The target is known simply as Secreted protein, and this sequence may be one domain of it: MTSAAERPLLFLDVDGPLIPFGTSPDHPQAAATGAPTPADQGNPLLERLDPGIGPRLLALGCDLVWATTWMEKANEVVAPRIGLPNLPVADWPDTAADAGPDPRGLHWKTRRLVEWAAGRPFIWVDDEISSMDRLWVAAQHPGPSLLHRVEPARGLTDADLSAITDWLDLVTPR

The starting design is a 65-residue minibinder: MSKVEKVEAEVRKKPFPSVYEAWQVARKYGLTLEEKLELLRRVFPKFSSLYLLFLDLIEEEARKQ

This is the structural model for those sequences.
Amino acid sequence: MTSAAERPLLFLDVDGPLIPFGTSPDHPQAAATGAPTPADQGNPLLERLDPGIGPRLLALGCDLVWATTWMEKANEVVAPRIGLPNLPVADWPDTAADAGPDPRGLHWKTRRLVEWAAGRPFIWVDDEISSMDRLWVAAQHPGPSLLHRVEPARGLTDADLSAITDWLDLVTPR
Amino acid sequence: MSKVEKVEAEVRKKPFPSVYEAWQVARKYGLTLEEKLELLRRVFPKFSSLYLLFLDLIEEEARKQ
């Protein structure tokens, strides 16, 4: 019988959850939210980062993993700006981009994340998650999973973190 | 080869180009807003999260002149 001590994984996207974009009727334009810094000159994406979000993500008690097109740049550029240490980086097969759209409508990350999780409980935080992704993961992943969609115009909010915490309380006995 | 084609070639060295890298290269080559719109159409799947984020950057820059 496997111990319940192993921490859940949390696959973290950047574009959307950490770098908001777009607008919604109830929220202002997703524009730069912090003051520009000299280190951020030349790329406006970095001005959108919330420097306080990293410690809140660490407080969830998950093993955080970058699941993003930024790849290692997430560790070089994003992590230090939001207070995260270097994280493991999910890799994407070189040929995945050449395959074209999945005929079932799966997100291009979905299969690889389930492989990476290898049966561990996991959370996936992303702005591009569909009903088909949830159905496929439920059918293919033997352990608990939470596919948590974030509204890109807002990025990660207190409500998102609370929902993730509530799920963790349900699947991690304590 | 046009500036846009040079930028596209550099960005496509990776199978999944990030918006961060694409914007950096576009700025390095001095692409105009019109050229950035052309790059957007060439590089990112239409209406994907990446497409919409890159478009958001273009719109933000256009508002600043």
């Amino acid at each position: 019988m496997t111990s319940a001590a192993e921490r859940p994984l949390l696959f973290l996207d950047v574009d959307g959850p950490l770098i908001p974009f777009g607008t919604s009727p109830d929220h202002p334009q997703a524009a730069a939210t912090g003051a520009p810094t000299p280190a951020d000159q030349g790329n406006p994406l970095l001005e959108r980062l919330d420097p306080g979000i990293g410690p809140r993500l660490l407080a969830l008690g998950c093993d955080l993993v970058w699941a993003t097109t930024w790849m290692e740049k997430a560790n070089e550029v994003v992590a230090p700006r939001i207070g995260l240490p270097n994280l493991p980086v999910a890799d994407w097969p070189d040929t995945a981009a050449d395959a074209g759209p999945d005929p079932r409508g799966l997100h291009w990350k979905t299969r690889r994340l389930v492989e990476w999780a290898a049966g561990r409980p996991f959370i996936w935080v992303d702005d591009e998650i569909s009903s088909m992704d949830r159905l496929w993961v439920a059918a293919q992943h033997p352990g608990p999973s939470l596919l948590h969609r974030v509204e890109p115009a807002r990025g990660l909010t207190d409500a998102d973190l609370s929902a993730i915490t509530d799920w963790l309380d349900l699947v991690t006995p304590r | 080869m046009s500036k846009v084609e040079k930028v596209e070639a550099e960005v496509r060295k990776k199978p999944f180009p990030s918006v961060y890298e694409a914007w950096q290269v576009a700025r390095k080559y001095g692409l105009t807003l019109e050229e950035k719109l052309e790059l957007l159409r060439r590089v990112f799947p239409k209406f994907s999260s990446l497409y919409l984020l890159f478009l958001d950057l273009i719109e933000e820059e256009a508002r600043k002149q």

All structures and binding outcomes here are computed predictions, not measurements.

Q: Suppose someone makes the swap p.Leu50Arg in the starting binder, our baseline. Would that be an upgrade for predicted binding?

A: No, a large downgrade, and the baseline stays. Binder Leu50, in helix 4, only grazes target Asp15 and Thr69. With arginine there, the mutant cannot be placed on the target with confidence. A long, charged side chain may be hard to accommodate here, even with an aspartate nearby.

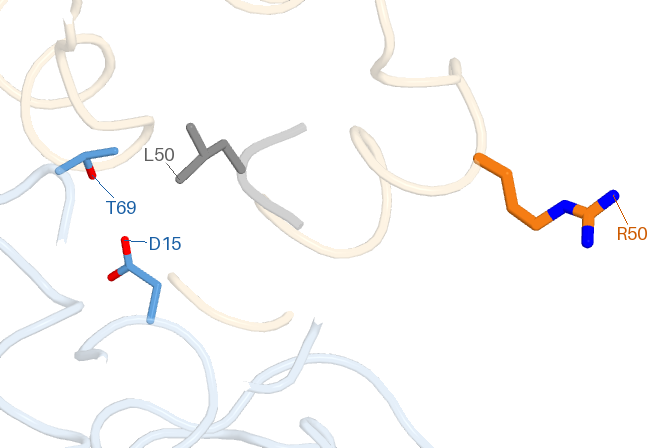
The swap p.Leu50Arg, laid onto the baseline's pose, with the old side chain gray, the new one orange, and target Asp15 and Thr69 blue. These views use one predicted model apiece and draw its polar contacts as dashes; a bond that most other predictions lack is treated as absent in the text.

Q: How do p.Ser49Met and p.Leu53Ile together alter the modelled interaction?

A: It is greatly diminished, so neither is kept. In binder helix 4, Ser49 hydrogen-bonds to target Asp127 and, through backbone, to Glu128, while binder Leu53 rests against target Asp15, Phe21 and Leu45. The mutant has no reliable bound arrangement. Methionine lacks serine's hydroxyl, and isoleucine branches closer to the backbone than leucine; either could be responsible.

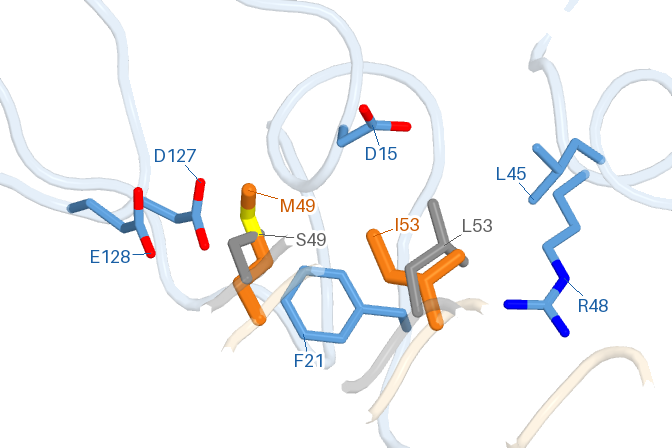
The swaps p.Ser49Met and p.Leu53Ile, with target Asp15, Phe21, Leu45, Asp127 and Glu128.

Q: What do p.Gln24Met and p.Glu60Asp do to predicted binding?

A: Nothing notable, and the baseline stands. Binder Gln24, in helix 2, hydrogen-bonds to target Asn43, whereas methionine finds no lasting partner. In helix 4, the shorter Asp60 preserves the salt bridge to target Arg48. Binder Tyr20 also loses touch with target Leu46. The lost contacts appear dispensable in this setting.

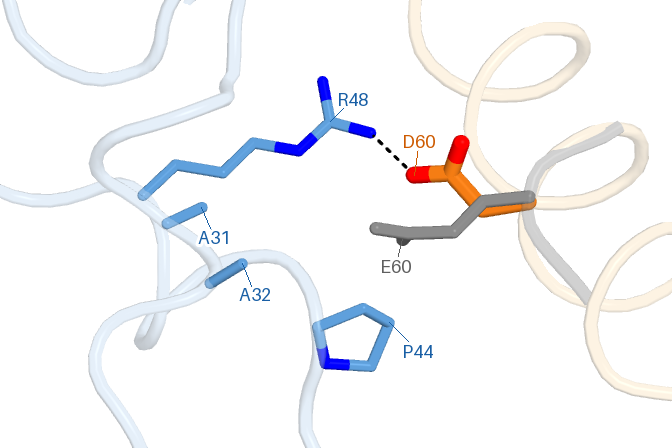
The swap p.Glu60Asp, with target Pro44 and Arg48.

Q: Suppose we introduce p.Pro15Ala and p.Leu52Arg. Should we expect an upgrade?

A: Yes, a predicted upgrade, and this mutant becomes the baseline. Pro15, in a binder loop, lies against target Asp94, while alanine only brushes Asp94 and Thr95. In helix 4, Arg52 leans on target Phe21 as leucine did. Binder Phe16 loses target Ala96 and Ala97. These contacts do not explain the gain, and neither swap can be credited alone.

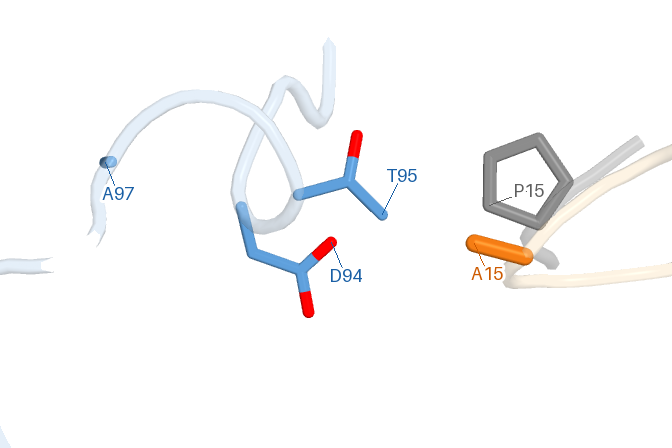
The swap p.Pro15Ala, with target Asp94, Thr95 and Ala97.

Q: How does p.Asp56Glu alter the computed interaction?

A: It leaves it essentially unaltered, so the baseline keeps Asp56. At this helix 4 position, either acid touches target Phe21, hydrogen-bonds to the Gly22 backbone and forms a salt bridge with Arg48. Binder Ser49 adds contact with target Phe21 and a hydrogen bond to Glu128, without evident benefit.

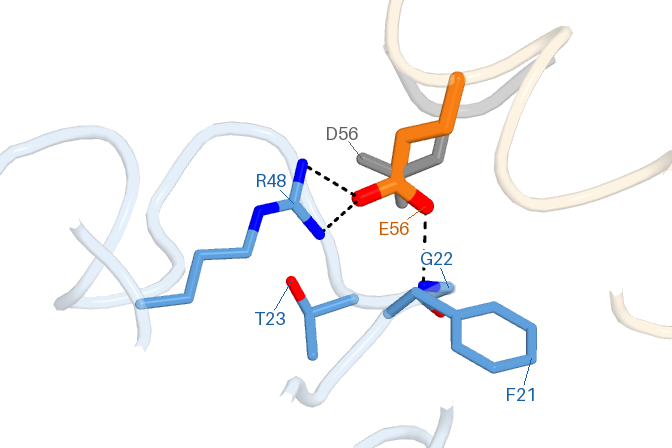
The swap p.Asp56Glu, with target Phe21, Gly22, Thr23 and Arg48.

Q: What does p.Pro45Arg do to predicted binding?

A: It weakens it sharply and is dropped. Neither residue at this binder loop position holds a stable contact with the target. Elsewhere, binder Phe16 gains target Thr69, Ala96 and Ala97, while binder Tyr20 loses target Leu45. Proline restricts the backbone, so it may help by holding the loop in a shape that positions the binding helices.

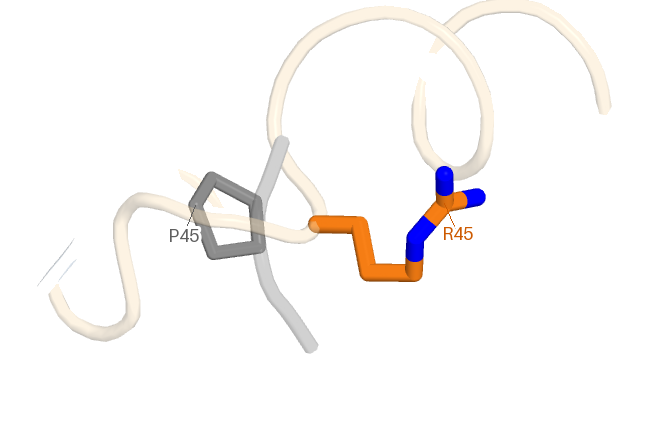
The swap p.Pro45Arg, with no target residue near enough to draw.

Q: Suppose p.Phe16Tyr and p.Leu50His go in together. Would that upgrade modelled binding?

A: Yes, it is an upgrade, and both join the baseline. In the binder's loop, Tyr16 sits against target Trp92 and Trp108 just as phenylalanine did. In helix 4, His50 packs against target Thr69 and hydrogen-bonds to it, where leucine hardly reached. Binder Ser49 gains a hydrogen bond to target Glu128, while binder Arg27 lets go of target Gln41 and Gly42. A compact polar ring meeting a threonine is a plausible source of the gain, but the swaps are not tested separately.

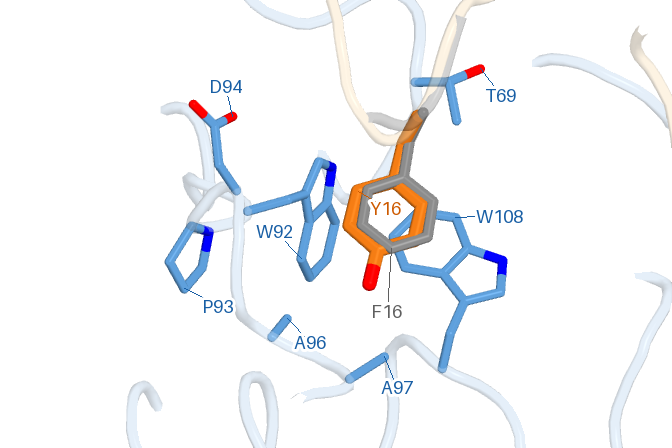
The swap p.Phe16Tyr, with target Thr69, Trp92 and Trp108.

Q: How do p.Tyr16Lys and p.Leu57Arg change the predicted interaction?

A: It is severely diminished, and the baseline is retained. Binder Tyr16 normally meets target Trp92 and Trp108, and Leu57, in binder helix 4, covers target Pro44 and Leu45. No trustworthy placement emerges for the mutant. Both swaps bring charge to largely nonpolar patches, which probably repay little of the cost of stripping water from it.

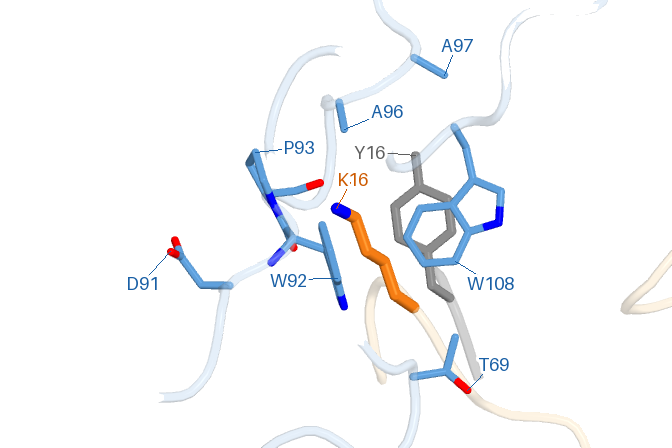
The swap p.Tyr16Lys, laid onto the baseline's pose, with target Trp92, Pro93 and Trp108.

Q: What do p.Val19Ser and p.Glu60Trp do to computed binding?

A: They weaken it, and neither carries forward. Binder Val19, in helix 2, skims target Asp15 and Leu45; serine skims only Asp15. Binder Trp60 lies on target Pro44 but gives up glutamate's salt bridge to Arg48. Binder Arg27 gains target Gly42, and binder Asp56 loses target Phe21. The missing charge pair is a likely cost, though serine may contribute.

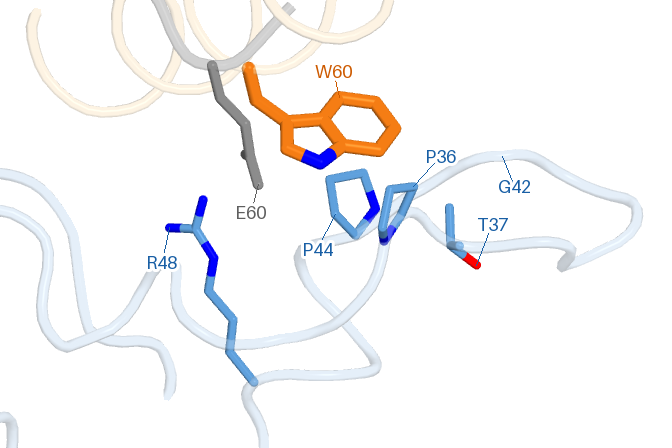
The swap p.Glu60Trp, with target Gly42, Pro44 and Arg48.

Q: Suppose the swaps are p.Asp56Tyr and p.Glu60Asn. Is an upgrade predicted?

A: No, a steep downgrade, so the baseline holds. Both helix 4 acids form salt bridges with target Arg48, and binder Asp56 also engages target Phe21 and the Gly22 backbone. In the mutant, Tyr56 only touches and hydrogen-bonds to target Arg48, and Asn60 scarcely reaches target Pro44. Neutral polar groups seem poor substitutes for negative charge beside this arginine.

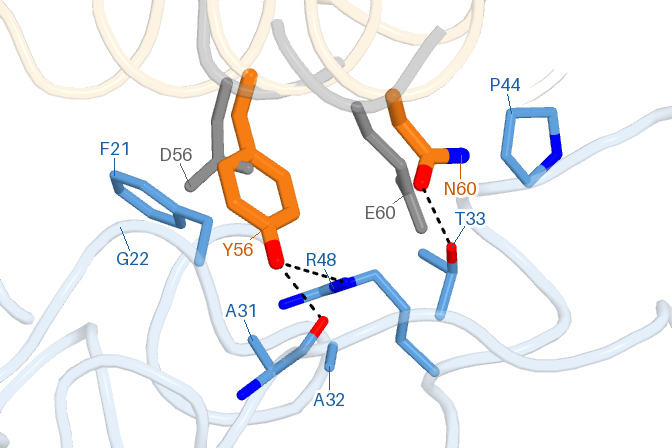
The swaps p.Asp56Tyr and p.Glu60Asn, with target Phe21, Gly22, Pro44 and Arg48.

Q: How do p.Tyr20Ala and p.Leu57Gln alter the modelled interaction?

A: It is greatly diminished, and both are discarded. Binder Tyr20, in helix 2, nestles against target Asn43, Leu45 and Trp70, while binder Leu57 covers target Pro44 and Leu45. Where the mutant would sit is uncertain. Alanine removes the ring and glutamine makes a nonpolar contact polar, so lost hydrophobic packing at either site could explain the result.

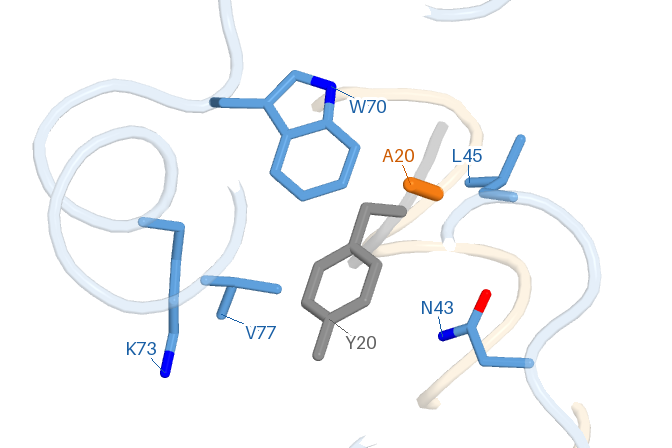
The swap p.Tyr20Ala, laid onto the baseline's pose, with target Asn43, Leu45, Trp70 and Val77.

Q: What does p.Asp56Glu do to predicted binding in the present baseline?

A: It strengthens it, and Glu56 is carried forward. Glutamate keeps aspartate's contacts with target Phe21, Gly22 and Arg48. Binder Gln24 gains packing against target Asn43 and binder Ser49 against target Phe21, while binder Tyr20 loses target Leu45. The same swap makes little difference before Tyr16 and His50 enter the binder, so its value may depend on context, though the contacts offer no clear reason.

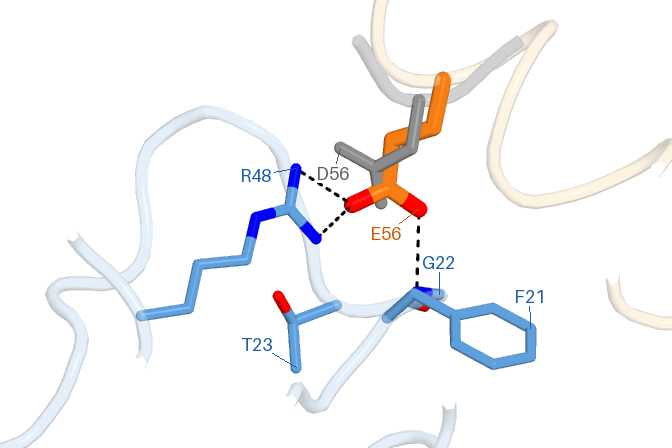
The swap p.Asp56Glu, with target Phe21, Gly22, Thr23 and Arg48.

Q: Suppose someone tries p.Leu57Phe with p.Glu60Leu. Would that be an upgrade for computed binding?

A: No, a major downgrade, leaving the baseline unchanged. Binder Phe57 still covers target Pro44 and Leu45, but binder Leu60 merely brushes target Arg48, with no salt bridge. In helix 2, Trp23 parts from target Pro44, and Gln24 from target Asn43. The lost charge may be to blame, or the bulkier ring may nudge that helix away.

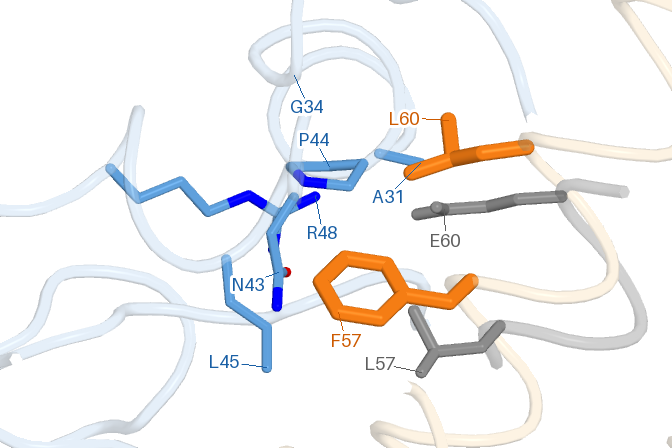
The swaps p.Leu57Phe and p.Glu60Leu, with target Asn43, Pro44, Leu45 and Arg48.

Q: How does p.Met1Pro affect the predicted interaction?

A: It leaves it about the same, and the baseline keeps Met1. Neither residue at the binder's N-terminus has a persistent contact with the target, which probably explains the indifference.

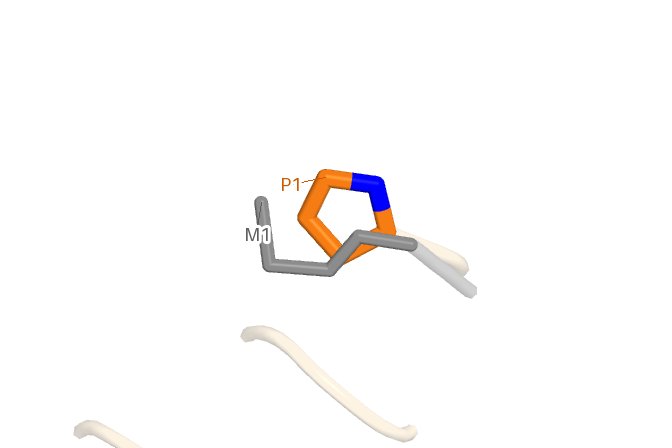
The swap p.Met1Pro, with no target residue near enough to draw.

Q: What do p.Tyr20Met and p.Arg52Tyr do to modelled binding?

A: They weaken it greatly and are set aside. Binder Tyr20 here contacts target Asn43, Trp70 and Val77; methionine keeps Asn43 and Trp70 but misses Val77. Binder Tyr52 rests on target Phe21 as arginine did. Again, binder Trp23 and Gln24 lose target Pro44 and Asn43. A rigid ring at position 20 may steady helix 2, although an effect from position 52 cannot be excluded.

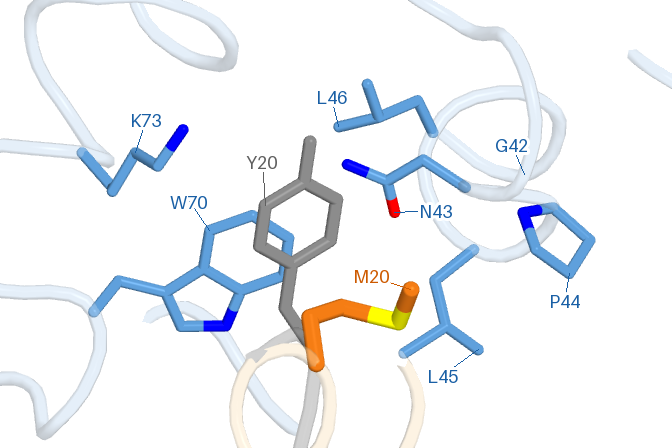
The swap p.Tyr20Met, with target Asn43, Leu45 and Trp70.

Q: Suppose we make p.Lys28Arg and p.Leu33Ile. Would predicted binding get an upgrade?

A: No, more of a wash, and the baseline remains. Binder positions 28, in helix 2, and 33, in helix 3, make no sustained target contact before or after. Both swaps conserve the side chain's character, so they presumably disturb little.

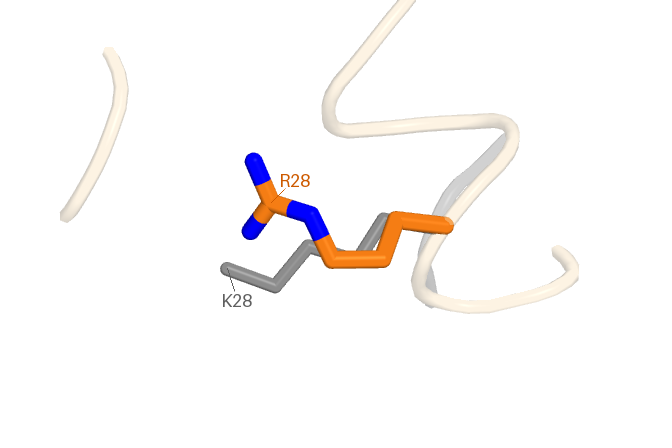
The swap p.Lys28Arg, with no target residue near enough to draw.

The best design overall carries p.Pro15Ala, p.Phe16Tyr, p.Leu50His, p.Leu52Arg and p.Asp56Glu. It is predicted to bind far better than the start, and its interface is modelled with confidence.

Its sequence is: MSKVEKVEAEVRKKAYPSVYEAWQVARKYGLTLEEKLELLRRVFPKFSSHYRLFLELIEEEARKQ

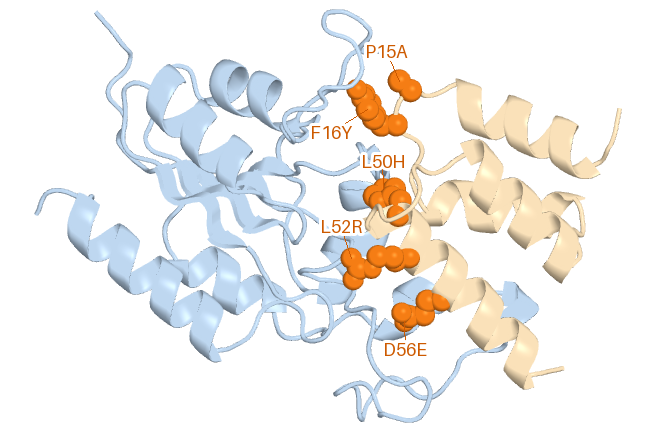
The whole final complex, with the target pale blue, the binder pale orange and the side chains that differ from the start as orange spheres.

So what does this target want from a binder? The predictions favor aromatic rings at binder position 16, against target Trp92 and Trp108, and at position 20, against target Asn43, Trp70 and Val77. They favor keeping binder Leu53 and Leu57, which with Val19 and Trp23 cover the nonpolar surface of target Phe21, Pro44 and Leu45.

They also favor acids at binder positions 56 and 60, both paired with target Arg48. Glutamate is preferred at 56 once the other retained swaps are present, and every mutant lacking an acid at 60 fares worse, though each carries a second swap. Compact hydrogen-bonding residues suit positions 49 and 50: serine for target Asp127 and Glu128, histidine for target Thr69. Binder Ala15 and Arg52 are favored as a pair, for unclear reasons.

The clearest things to avoid in the binder are arginine at 50 and arginine in place of Pro45, even though that proline has no lasting target contact. On the less direct evidence of paired swaps, the predictions also disfavor removing the rings at 16 and 20, putting charged or polar side chains at 57, combining Met49 with Ile53, and neutralizing the acids that face target Arg48.